Scientist: How does a nanobody grip a surface where small nonpolar side chains and exposed strand backbone lie among charges of both signs? That is the problem posed by this DUF2147 domain-containing protein from Sphingomonadaceae.

Target: MRRLAALALLLAATPAAAQGPVAPPDPVFGTWANPKHSIEVRTALCGADLCGAIVAASPQAEQDARDAGIDRLIGIELLRDYRKTGDARWSGTVFVPDMGRSFTSRIVQVSPNLLRISGCILGGLICKSQDWTRV

Starting nanobody: QVQLVESGGGLVQPGGSLRLSCAASGFEFRFAYMNWYRQVPGQGLEWVTSITLSGSTKYADSVKGRFTVSRDNPKSTVSLQMNSLKPEDTGVYYCMAQDIELGTEPHWGQGTQVTVSS

In silico complex, binder last:
Amino acid sequence: MRRLAALALLLAATPAAAQGPVAPPDPVFGTWANPKHSIEVRTALCGADLCGAIVAASPQAEQDARDAGIDRLIGIELLRDYRKTGDARWSGTVFVPDMGRSFTSRIVQVSPNLLRISGCILGGLICKSQDWTRV
Amino acid sequence: QVQLVESGGGLVQPGGSLRLSCAASGFEFRFAYMNWYRQVPGQGLEWVTSITLSGSTKYADSVKGRFTVSRDNPKSTVSLQMNSLKPEDTGVYYCMAQDIELGTEPHWGQGTQVTVSS
């Protein structure tokens, strides 16, 4: 009896290699709201670094941005090229859209739901922090 | 549905060049972090290069100065120019996207083979 081998090809296994590599889960990845809950930033890998961009903004934040000459908040990369400097700590650059400027910045994950983001001047001597909460 | 399709792989002699391309569809390309990875025979998957939403590029030490990544947002493509190729660059090259609107889960292409051999 002929050629039953051809039907076995219909049960092709899912290709394991098609999934590719996934960065290890790190609690820093997620969506984070600023203290006023007017902006949400989603953190992501950019190579081996941590980056983040705005994914949601309140109507008031959008209007304030337009008044400052910023046409759209969504997609602006606020968190740029943070390198891990220790357990739950990163150092990189924060972009401030209404100033059109970047600042040296540190990120510390204080708890699973709380991310402390600091902007610094004078080589890190003067810093201001905001506590961002997981959404 | 998200799709990434790599092309441009092939056989090349040491010292030669190749240009890889990755065509993307099913998402807003300008909102994606784009990456190249490679699977080298006998080794795990290795990160090669990234290009961010703001256009910043990063390279693995093993390819700095030889490889150049670029993106064309209107055409929804990312390209990898590979110069001065070495036998150690042999592998399957994968395009990977992390789209911030869809939630940063990686999306992978099927890969393209690059072989550097005499």
């Amino acid at each position: 009896m002929r050629r039953l081998a051809a039907l076995a090809l219909l049960l092709a296994a899912t290709p394991a290699a098609a999934q590719g590599p996934v960065a290890p889960p790190d609690p820093v990845f997620g969506t984070w709201a600023n203290p006023k809950h007017s902006i949400e930033v989603r953190t992501a890998l950019c190579g081996a670094d941590l980056c983040g961009a705005i994914v949601a903004a309140s109507p008031q934040a959008e209007q304030d941005a337009r008044d400052a000459g910023i046409d759209r908040l969504i997609g602006i990369e606020l968190l740029r090229d943070y390198r891990k400097t220790g357990d739950a700590r990163w150092s990189g650059t924060v972009f401030v859209p209404d100033m059109g400027r970047s600042f040296t910045s540190r990120i510390v994950q204080v708890s699973p739901n709380l991310l402390r983001i600091s902007g610094c001047i004078l080589g890190g001597l003067i810093c201001k922090s905001q506590d961002w909460t997981r959404v | 549905q998200v799709q990434l399709v790599e092309s441009g792989g092939g056989l090349v002699q040491p010292g030669g060049s190749l240009r890889l391309s990755c065509a993307a569809s099913g998402f807003e390309f300008r909102f994606a972090y784009m990456n190249w990875y490679r699977q080298v025979p006998g080794q795990g998957l290795e990160w090669v290069t990234s290009i961010t939403l703001s256009g910043s590029t990063k390279y693995a030490d093993s390819v700095k100065g030889r490889f150049t990544v670029s993106r064309d947002n209107p055409k929804s493509t990312v390209s990898l120019q590979m110069n001065s190729l070495k036998p150690e660059d042999t592998g399957v090259y994968y395009c990977m996207a992390q789209d911030i609107e869809l939630g940063t889960e990686p999306h992978w292409g099927q890969g393209t083979q690059v072989t550097v051999s005499s």

Colleague: Every structure and binding outcome here is a computed prediction, with no assay behind it. Numbering runs sequentially along each chain, not by an antibody scheme.

Scientist: The first candidate is E28D, in the binder's CDR1, where Glu28 has no steady target contact. What happens?

Colleague: Predicted binding is essentially unchanged. Asp28 makes no lasting contact either, so we keep the starting design.

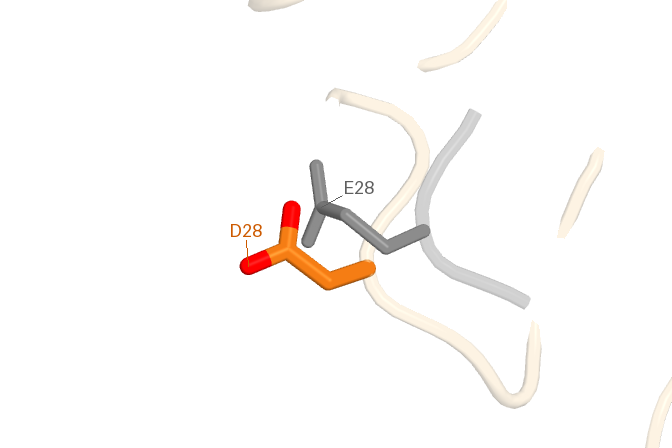
E28D has no target residue near enough to draw; close-ups show old side chains in gray, new in orange and target residues in blue. In every panel, a dashed line is a polar contact in that particular model; the text counts only contacts that most of the models share.

Scientist: And T52Y in CDR2? Thr52 only grazes the target's Cys46 and Glu77.

Colleague: Predicted affinity is far lower. No reliable pose emerges, perhaps because the ring needs more room than is available.

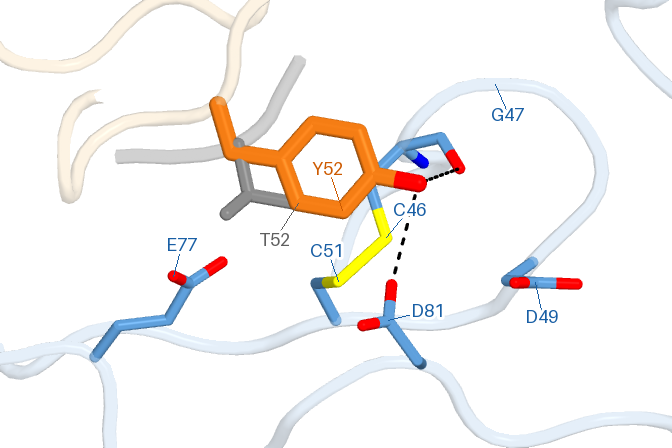
T52Y with target Cys46, Cys51 and Glu77.

Scientist: Tyr33 in CDR1 rests against the target's Ala44, Cys46, Cys51 and Glu77, and hydrogen-bonds to that glutamate. What does Y33Q do?

Colleague: It is predicted to be very harmful, leaving the pose uncertain. Glutamine can hydrogen-bond, but probably cannot replace a broad ring covering the nonpolar patch.

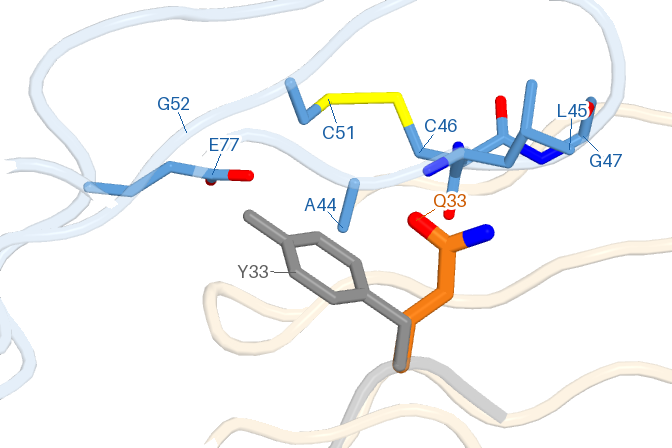
Y33Q laid onto the earlier pose, with target Ala44, Cys46, Cys51 and Glu77.

Scientist: What about E101L with G103S in CDR3? Both original residues just brush the target's Arg42.

Colleague: Predicted binding is improved, making this the best design so far. Leu101 forms a backbone hydrogen bond to Arg42 and packs against target Val55, while Ser103 stays marginal. The binder's Lys58 also bonds to the target's Cys46 backbone. Leucine plausibly suits the valine, but this candidate cannot separate the two mutations.

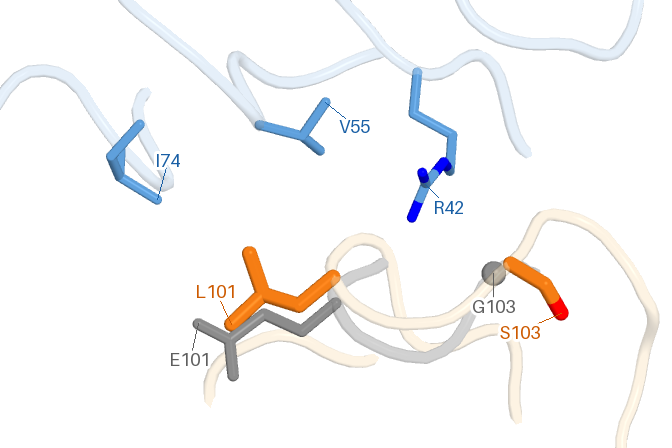
E101L and G103S with target Arg42, Val55 and Ile74.

Scientist: Nearby, Ile100 hydrogen-bonds through its backbone to target Arg42 and contacts Ala53 and Val55. How does I100R fare?

Colleague: We expect a much weaker binder, with no dependable pose. The mutation likely forces a charge onto nonpolar surface near another arginine.

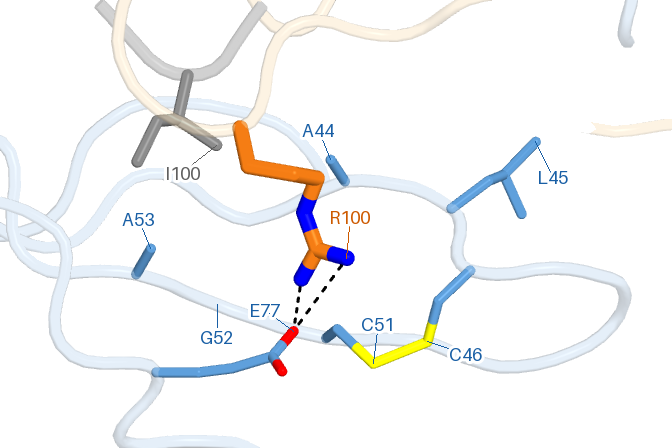
I100R with target Ala44, Cys51 and Ala53.

Scientist: Ser54 in CDR2 hydrogen-bonds to the target's Glu77. And with S54E?

Colleague: Predicted binding is reduced, and the placement is uncertain. A longer, negative side chain probably repels the glutamate that serine bonds to.

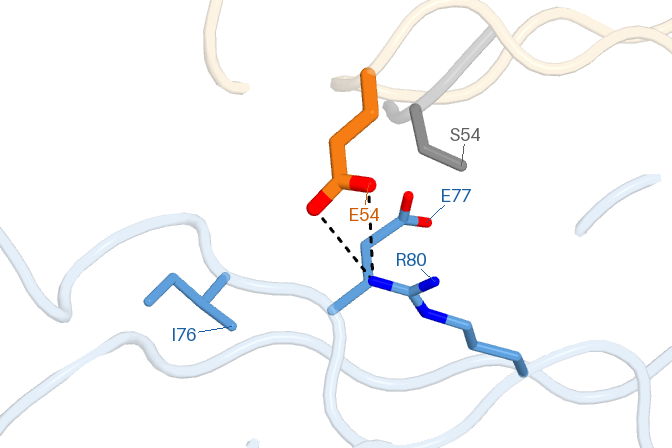
S54E with target Glu77 and Arg80.

Scientist: What about I100K, replacing that isoleucine against target Ala53 and Val55?

Colleague: Predicted affinity is much lower, again without a trustworthy pose. Both positive replacements suggest that this spot needs nonpolar packing.

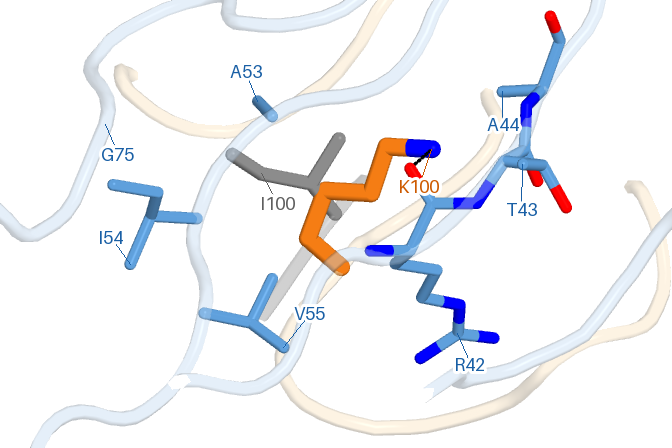
I100K with target Arg42, Ala53 and Val55.

Scientist: S103G restores glycine where Ser103 skims the target's Arg42. What follows?

Colleague: It is predicted to be helpful and is carried forward. Gly103 remains peripheral, but CDR2 gains contacts: Thr52 with target Cys46, and Leu53 and the Ser54 backbone with Glu77. The binder's Leu45, Lys58 and Gln98 each lose one. Glycine may let the loop settle differently. Only E101L now differs from the start, so it earns credit for the earlier gain.

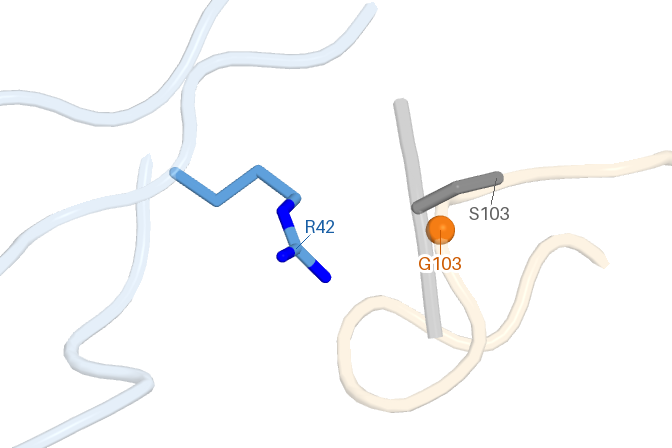
S103G with target Arg42.

Scientist: Ser54 now bonds to target Glu77 through both backbone and side chain, and touches Arg80. What of S54W?

Colleague: Predicted binding is sharply reduced, with no convincing pose. Tryptophan removes the hydroxyl and is probably too bulky.

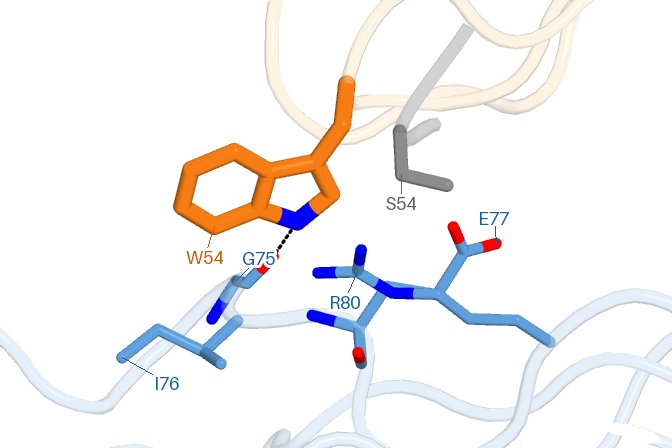
S54W with target Glu77 and Arg80.

Scientist: Arg30 in CDR1 sits near a like charge, the target's Arg72. What does R30Y bring?

Colleague: The candidate is expected to be a far weaker binder. Tyr30 finds no steady partner. The binder's Leu53 leaves target Glu77, while its Leu45 and Lys58 gain packing. These contacts don't explain so large a loss.

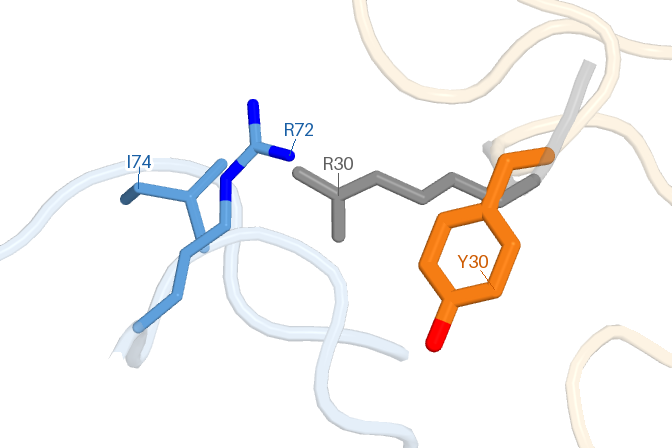
R30Y with target Arg72 and Ile74.

Scientist: Take T52S with T104P. Thr52 packs against target Cys46, while Thr104 in CDR3 lightly touches Arg42 and Ala44.

Colleague: Together they are predicted to be very harmful. The pose shifts, with Ser52 just reaching target Glu77 and Pro104 grazing target Phe29. New contacts form elsewhere, but CDR2 loses some with Glu77 and Asp81. The missing methyl, the rigid proline or both could be responsible.

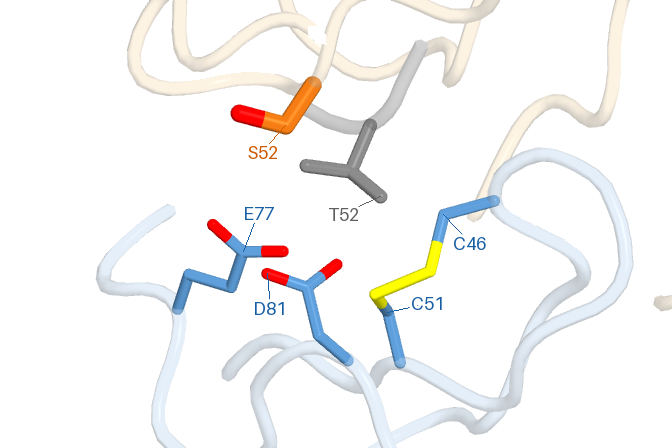
T52S with target Cys46, Glu77 and Asp81.

Scientist: Pro106 in CDR3 has no lasting target contact. How about P106Y?

Colleague: Predicted affinity is higher, and this becomes the best design so far. Tyr106 lies against target Pro21, and the binder's Gln98 regains a hydrogen bond to the target's Leu45 backbone, though Leu101 leaves Val55. Aromatic rings pack well on proline, which may explain the gain.

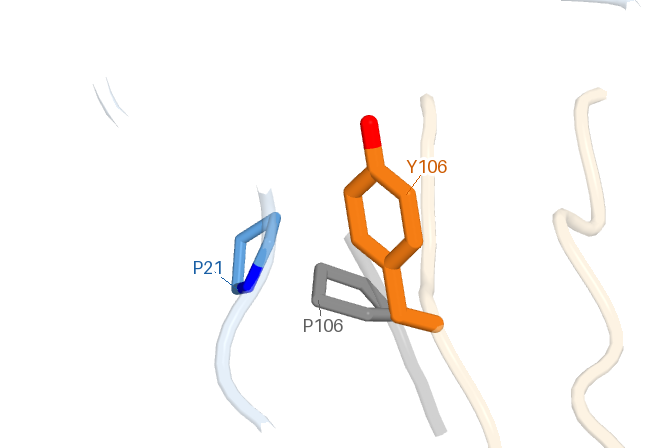
P106Y with target Pro21.

Scientist: That leaves Leu101 with its backbone bond to target Arg42. What happens with L101V?

Colleague: Predicted binding is greatly reduced. Val101 keeps the bond, and Ile100 and Tyr106 gain packing, but Gln98 loses its hydrogen bond. Valine's branching near the backbone might reshape the loop; the contacts alone don't account for the drop.

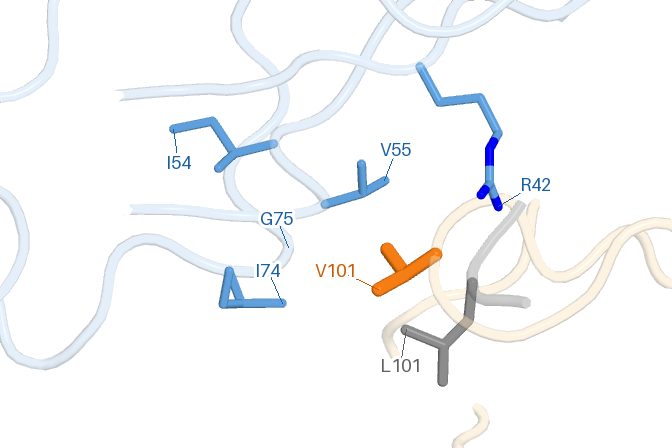
L101V with target Arg42, Val55 and Ile74.

Scientist: And T52N, where threonine leans on the target's Cys46?

Colleague: We expect a much weaker binder. Asn52 hydrogen-bonds to target Glu77, but the pose moves, Leu53 loses its packing there and Ser54 loses both bonds. With the tyrosine and serine results, this suggests that threonine's compact, branched shape helps position CDR2.

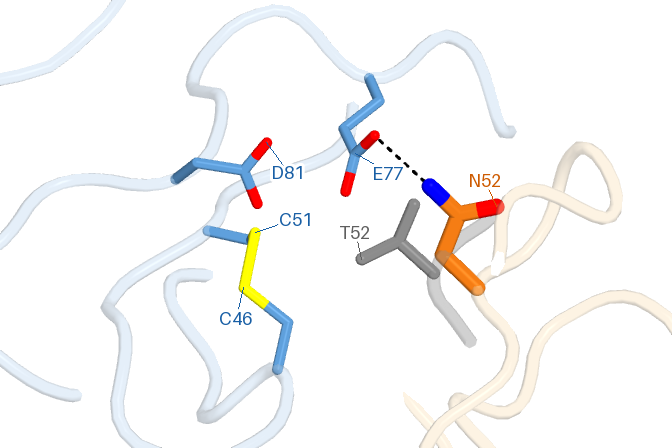
T52N with target Cys46 and Glu77.

Scientist: Ser50 in CDR2 hydrogen-bonds to the backbone of target Gly47. What does S50D do?

Colleague: Predicted binding is improved, so the mutation stays. Asp50 keeps that bond and adds packing on target Cys46, whose backbone again bonds to Lys58. Aspartate may fill the space better while accepting a hydrogen bond from the backbone amide.

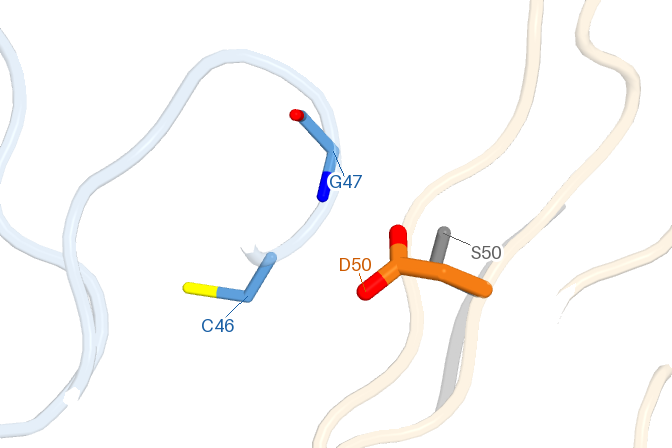
S50D with target Cys46 and Gly47.

Scientist: What about S54G, given that Ser54 packs against target Glu77 and bonds to it twice?

Colleague: Predicted affinity is lower. Gly54 retains only the backbone bond. All three replacements remove serine's hydroxyl, which suggests that it matters as well as small size.

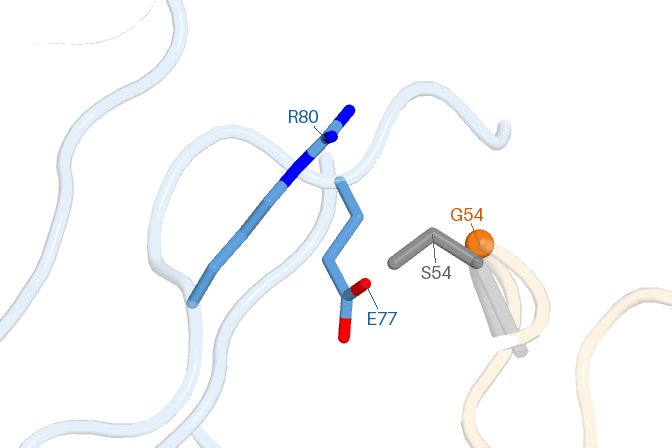
S54G with target Glu77 and Arg80.

Scientist: Which design comes out best overall?

Colleague: The one carrying S50D, E101L and P106Y. Its predicted binding is much improved over the start, with a confidently modelled interface in which Tyr106 now rests on target Val22.

Final nanobody: QVQLVESGGGLVQPGGSLRLSCAASGFEFRFAYMNWYRQVPGQGLEWVTDITLSGSTKYADSVKGRFTVSRDNPKSTVSLQMNSLKPEDTGVYYCMAQDILLGTEYHWGQGTQVTVSS

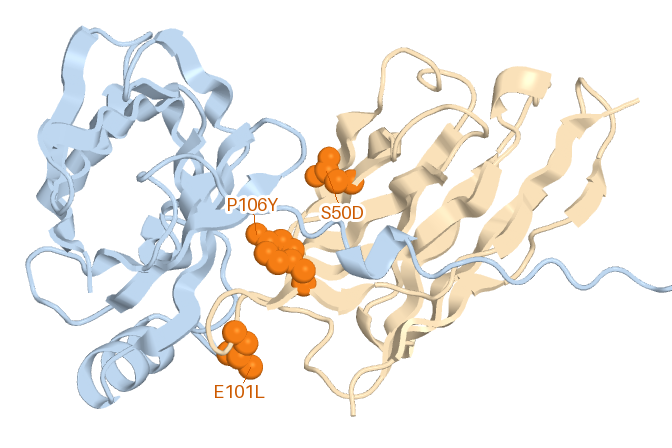
The final complex, with the target pale blue, the binder pale orange and side chains that differ from the start as orange spheres.

Scientist: So what does this target want from a binder?

Colleague: The predictions favor an aromatic Tyr33 over the target's Ala44, Cys46 and Cys51, and a nonpolar Ile100 against Val55. Leucine is preferred at binder position 101, bonding through its backbone to target Arg42, with glycine at 103 and tyrosine at 106 by the Pro21–Val22 stretch. CDR2 does best with short polar side chains: Asp50 at the target's Gly47 backbone, Thr52 near Cys46 and Ser54 bonding to Glu77. The binder's Lys58 forms salt bridges with target Asp49 and Asp81, although no candidate tests it.

The predictions argue against positive charge at binder position 100, bulk at 52 or 54, losing the hydroxyl at 54, and valine at 101. They also favor keeping Arg30 over tyrosine, despite its like-charged neighbor on the target.